User: The target is a DinB-like domain-containing protein from an Acidobacteriota bacterium.

Target sequence: MADAHAERIARMRRAYREAHDRLVARLREAPGDLVERTPAGGGWSAAQIGWHVATVDGMFAELVSGARPSQPLPHDFRERAWTDVVAEIPQKLEASGSSLPPPEITRDEALSALVASAQKLDAALEGLAEDRGSRFGVTHKAVGTVTLAQIGDWATAHTIRHNAQAKRVLGK

Starting minibinder: LEEIYKGSPEDRKKVMSFIDLLIDDYEEAKGIKLTEEQKEEARKEVLKSMYRGSSLGGFSILDKVRKKLQ

Predicted complex (target, then binder):
Amino acid sequence: MADAHAERIARMRRAYREAHDRLVARLREAPGDLVERTPAGGGWSAAQIGWHVATVDGMFAELVSGARPSQPLPHDFRERAWTDVVAEIPQKLEASGSSLPPPEITRDEALSALVASAQKLDAALEGLAEDRGSRFGVTHKAVGTVTLAQIGDWATAHTIRHNAQAKRVLGK
Amino acid sequence: LEEIYKGSPEDRKKVMSFIDLLIDDYEEAKGIKLTEEQKEEARKEVLKSMYRGSSLGGFSILDKVRKKLQ
């Protein structure tokens, strides 16, 4: 039987892949001109939403793989329950800095970015050792401190929320 | 649901809002409509998993609820 860490990682990778595939399908199946159009009330096009998700997942992949530095956690740090983490995520989390999409993003650029970032994050999660997953983490002002082992669930929740946003922008 | 979730009413609302997104996502992905009984059971089961665990749980919980209440 696979150990508890391996089972946790496998479940998280499956949930992430499912959420990712649904966002990709939404962007592929909608009319291309609608995917690229800025909504009448402002905000991001669906293509920009996809690019943003890909950029964030790329950063998550770098944190998990170690290509981007993460912070060591105190030896007595305890993972917060996911309900606590989700409750602290704002209903409308605003992007900033490098995760802000360019003003014009094509459907193909968004899809390409999503596929690439998902491959990287999936590979990073597969390689995440248990001790590193619990001993290192990241802090976000909206979410608080989470372990590297919790990043896959964060990515999944982030993808689900943005897919719902894309659905509203596209009207389906 | 109040029996299961012990945080503030405001935080519960945020958590439930996310769970409803997951349920909507599941319905769309499977091409189905869950009954209201199935949705209420799904909310309870996902919340239990999230409250007790460090994992989101994904679609497997919803698959079990769907089969249980078919």

All structures and binding outcomes here are computed predictions, not measurements. What does A29G/L56M do to the starting binder?

Advisor: Predicted binding is essentially unchanged, so the start remains the reference. Binder position 29 only grazes target R22 either way. M56 keeps leucine's contacts with target W82 and T156 but loses its backbone hydrogen bond to D153, which appears dispensable.

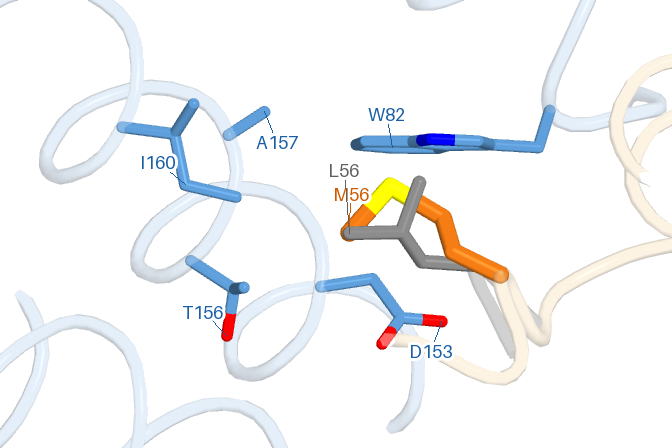
L56M near target W82, D153 and T156, with the old side chain gray, the new orange and target residues blue. Throughout, dashed lines are the polar contacts of just the one model drawn; the text goes by what most predictions agree on, which may be fewer bonds.

User: And D25R/E28D?

Advisor: Predicted binding is sharply reduced, with no reliable pose. In the reference, these acids on the binder's first helix form salt bridges with target R22 and R26. Reversing one charge and shortening the other side chain probably disrupts that pairing.

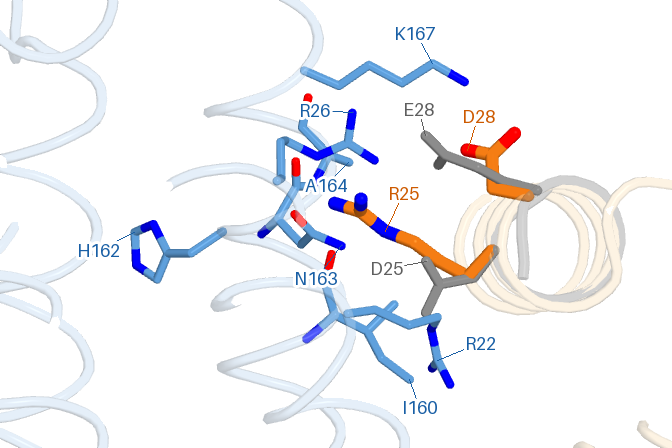
D25R/E28D laid onto the reference pose, near target R22 and R26.

User: What about K14Y alone?

Advisor: It reduces predicted binding. Both lysine and tyrosine rest against target A87, so the contacts don't explain the loss.

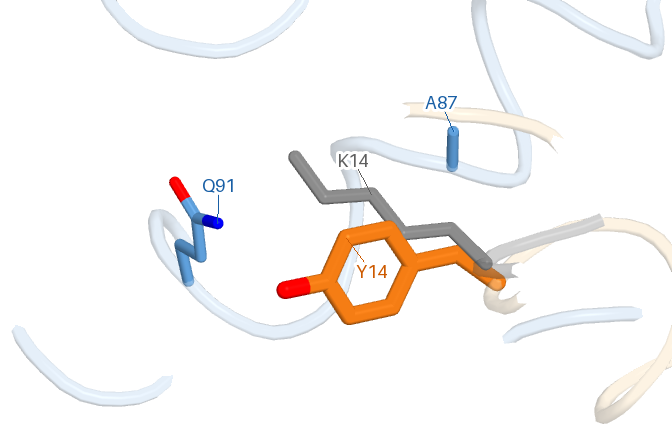
K14Y beside target A87 and Q91.

User: How does E28N/S54A fare?

Advisor: Predicted binding is reduced. Neutral N28 gives up the salt bridge to target R26, and A54, in the binder's loop, cannot keep serine's hydrogen bond to target R8. A new salt bridge from binder D24 to target K167 apparently doesn't compensate.

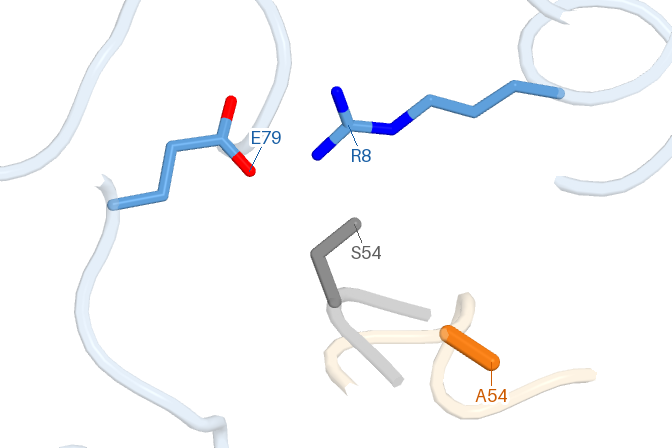
S54A with target R8 and E79.

User: What happens with L22D/G53A?

Advisor: This pair also reduces predicted binding. Both positions meet the target only lightly, before and after, but binder L21 loses target A164 and S54 loses its bond to target R8. Placing a charge near hydrophobic target I160 may be costly, though neither mutation is isolated.

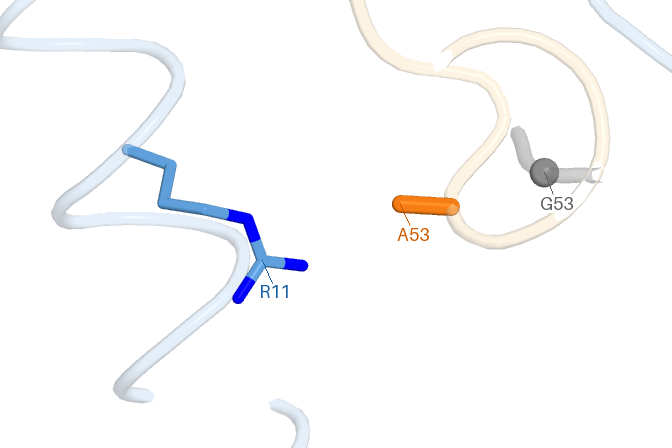
G53A beside target R11.

User: And F18S/A29L?

Advisor: Predicted binding is greatly reduced, and the pose becomes uncertain. Binder F18 normally nestles among target V86, A157, I160 and R161. Small, polar serine probably leaves that largely hydrophobic patch unfilled, although extra bulk at 29, near target R22, could contribute.

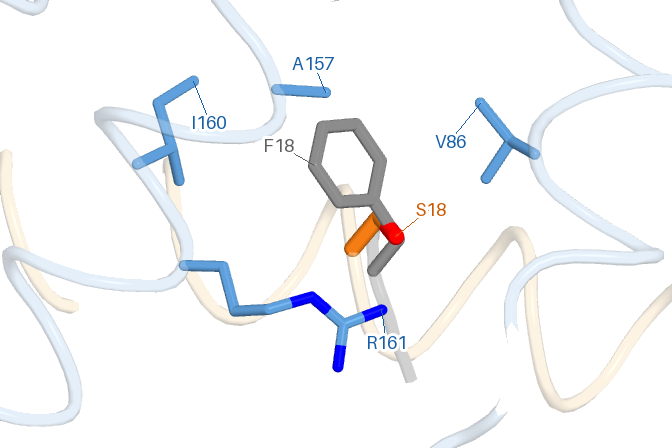
F18S among target V86, A157, I160 and R161.

User: What does L21F/F59Y do?

Advisor: It reduces predicted binding. F21 keeps leucine's contact with target A164 but trades R161 for I160. Y59, on the binder's third helix, adds hydrogen bonds to target E18 and R22. Those look favorable, so the ring at 21 is the likelier problem.

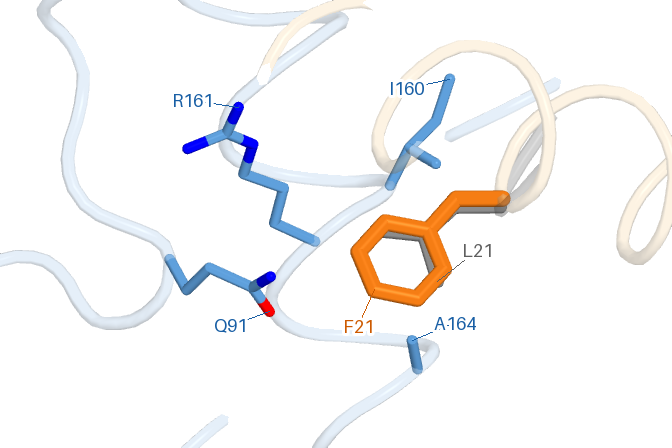
L21F near target I160, R161 and A164.

User: How about D25Q/E28R?

Advisor: Predicted binding is heavily reduced, and no trustworthy pose emerges. Both acids that paired with target R22 and R26 are gone, and an arginine at 28 would probably be repelled by that positive surface.

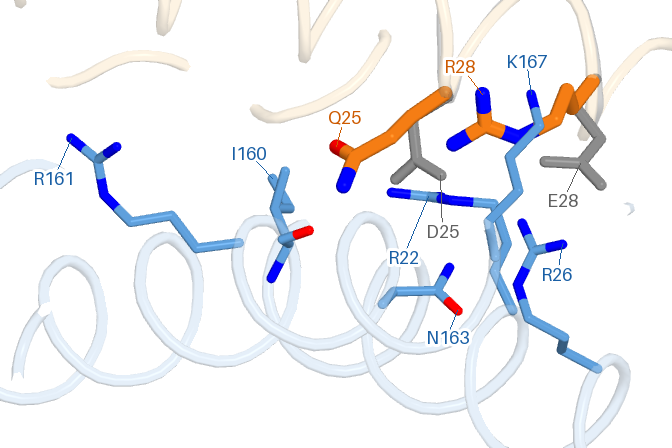
D25Q/E28R laid onto the reference pose, near target R22, R26 and K167.

User: What comes of L22Y/S54E?

Advisor: Predicted binding is about the same, and the reference stays. Y22 brushes target I160 just as leucine does. E54 drops the hydrogen bond to target R8, while binder S55 gains one to target D153, so the loop may simply exchange one polar contact for another.

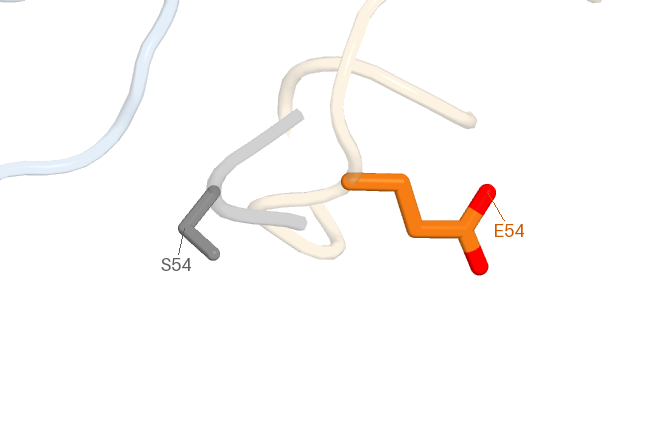
S54E with the old binder laid onto the new pose, and no target residue close enough to draw.

User: And V15M/L47H?

Advisor: Here predicted binding is reduced. Binder V15 sits against target A87, whereas the longer methionine meets T83 instead. Position 47, on the binder's second helix, only skims target T83 either way. The S54 bond to target R8 also disappears, but the contacts give no clear cause.

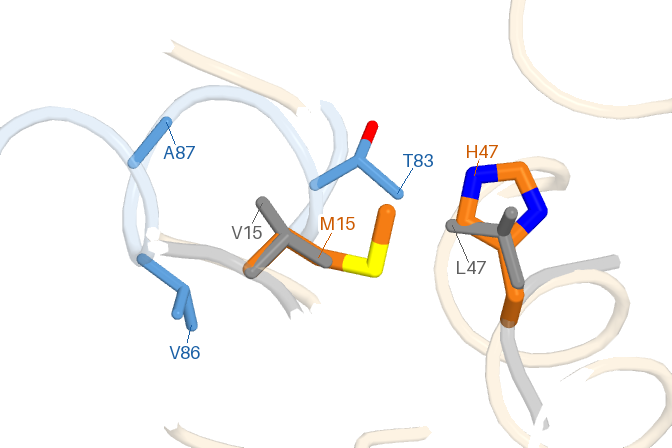
V15M/L47H near target T83, V86 and A87.

User: What about F18M?

Advisor: It leaves predicted binding roughly unchanged and isn't kept. Methionine reaches the same target residues as phenylalanine: V86, A157, I160 and R161. Alongside the serine variant, this suggests the site needs hydrophobic bulk but not necessarily a ring.

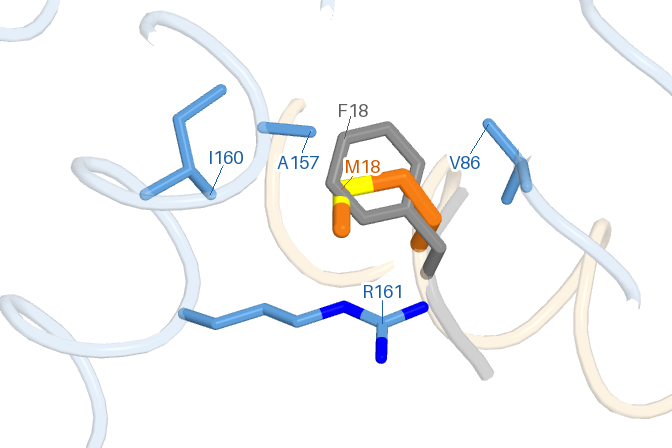
F18M among target V86, A157, I160 and R161.

User: What does G58D do?

Advisor: Predicted binding is improved, making this the new reference. The loop glycine has no consistent target contact, while aspartate forms a salt bridge with target R14, the likely source of the gain. Binder K14 also picks up a hydrogen bond to the backbone of target A87. The S54 bond to target R8 is lost, so it seems inessential.

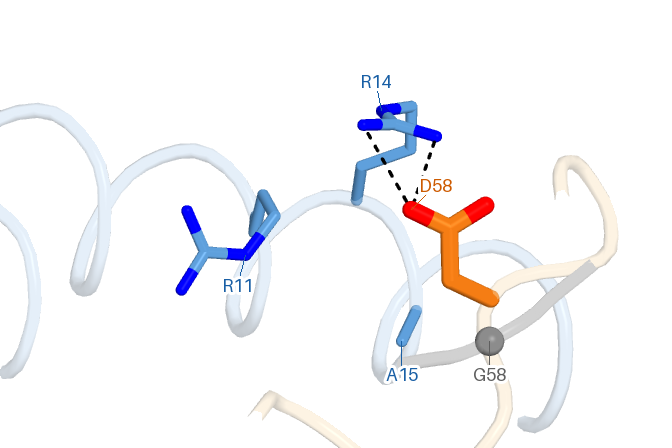
G58D near target R11, R14 and A15.

User: On that reference, how does D11P/L22A fare?

Advisor: Predicted binding is strongly reduced. Binder D11 lies against target A87 and binder L22 against target I160, and both replacements nearly lose contact. Proline may also distort the first helix, since it has no backbone NH to donate a hydrogen bond.

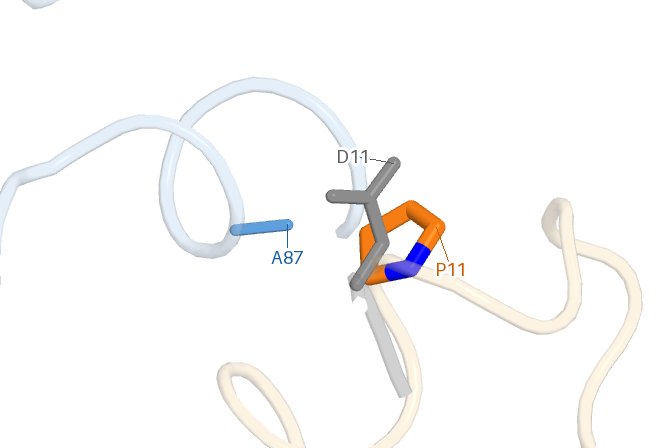
D11P beside target A87.

User: And D11S/D25Q?

Advisor: This pair improves predicted binding and becomes the reference. S11 hardly reaches target A87. Q25 replaces the salt bridge to target R22 with a hydrogen bond, extends to I160 and N163, and hydrogen-bonds to the I160 backbone. That longer reach plausibly explains the gain, though the mutations aren't separated. It also points to E28R as the trouble in the D25Q/E28R round.

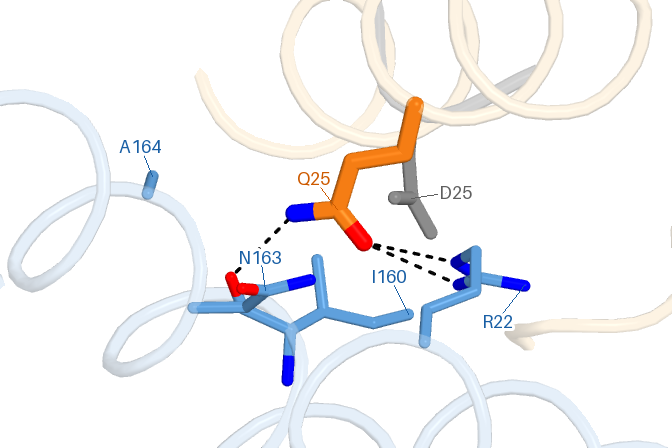
D25Q among target R22, I160, N163 and A164.

User: What happens with G53Y/F59Y?

Advisor: Predicted binding is improved, and both mutations join the reference. Y53 lies against target R11, offering a broad surface that glycine lacks. Y59 shifts from target R22 to E18, forming a hydrogen bond through its own backbone. Binder Q25 now bonds to target N163 instead of R22, and binder E28 gains a salt bridge to R22. Either tyrosine could be responsible.

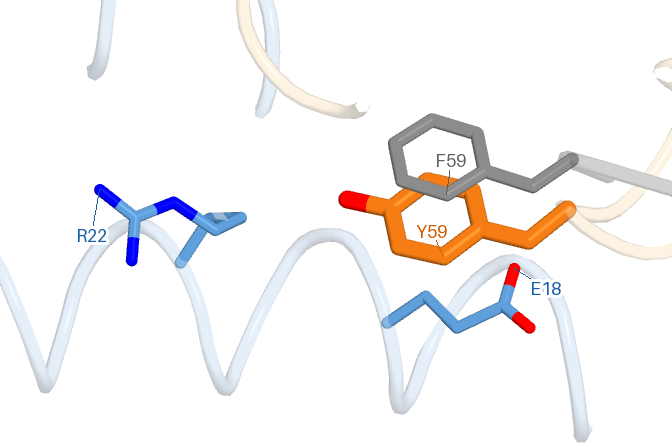
F59Y with target E18 and R22.

User: How about L21W/Q25F?

Advisor: Predicted binding is reduced by a large margin. W21 touches the same target residues as leucine, but F25 cannot make glutamine's hydrogen bonds to target I160 and N163. Farther away, binder V15, M50 and L56 each lose a contact, suggesting the two rings push the binder out of position.

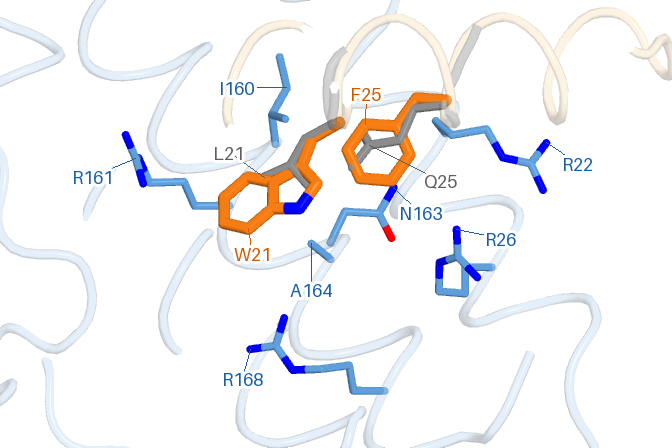
L21W/Q25F near target R22, I160, N163 and A164.

User: And Y51L/L56R?

Advisor: That reduces predicted binding. L51 keeps tyrosine's contact with target T83. R56, however, abandons leucine's seat against target W82, D153, T156 and A157 and sits near target R11. Lost packing and repulsion between the arginines are the probable causes.

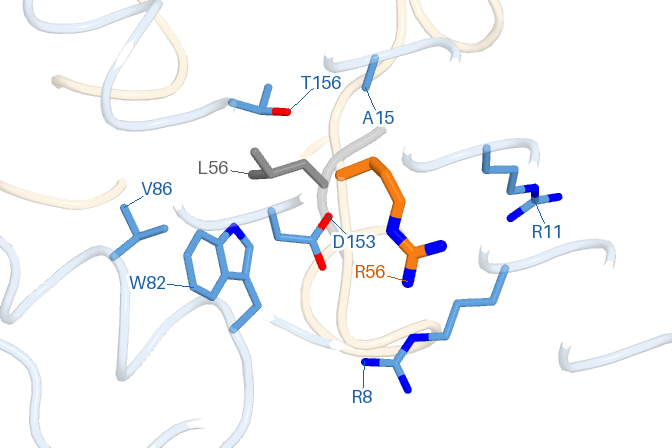
L56R near target R11, W82, D153 and T156.

User: Which design comes out best, and what does this target want?

Advisor: The best carries D11S/D25Q/G53Y/G58D/F59Y. Its predicted binding is greatly improved over the start, and its modelled interface is confident.

Final sequence: LEEIYKGSPESRKKVMSFIDLLIDQYEEAKGIKLTEEQKEEARKEVLKSMYRYSSLGDYSILDKVRKKLQ

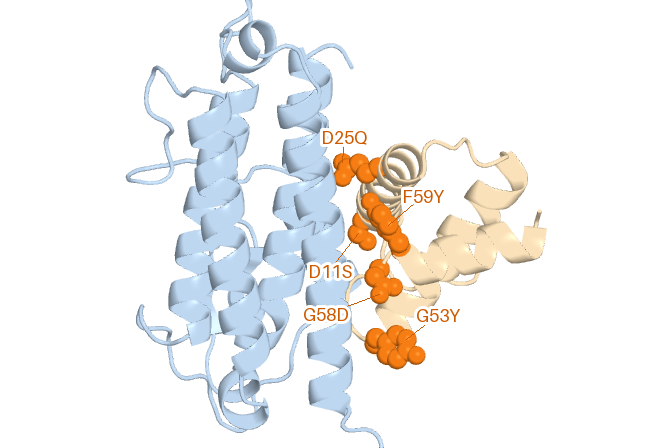
The final complex, with the target pale blue, the binder pale orange and the mutated side chains as orange spheres.

The predictions favor a hydrophobic center. Binder position 18 takes phenylalanine or methionine against target V86, A157, I160 and R161, while position 56 takes leucine or methionine against target W82. Binder V15, M50 and Y51 cover the target helix running from W82 to A87, and binder L21 reaches target I160, R161 and A164.

Around that center, they favor partners for the target's positive side chains: binder E28 facing R22, R26 and K167, binder D58 facing R14, and binder Y53 against R11. They also favor hydrogen bonds from binder Q25 to target I160 and N163, and from binder Y59 to target E18.

They disfavor tyrosine at binder position 14. With less certainty, because these mutations come in pairs, they also disfavor arginine at 25, 28 or 56, rings at 21 or 25, a small polar residue at 18, aspartate or alanine at 22, and proline at 11.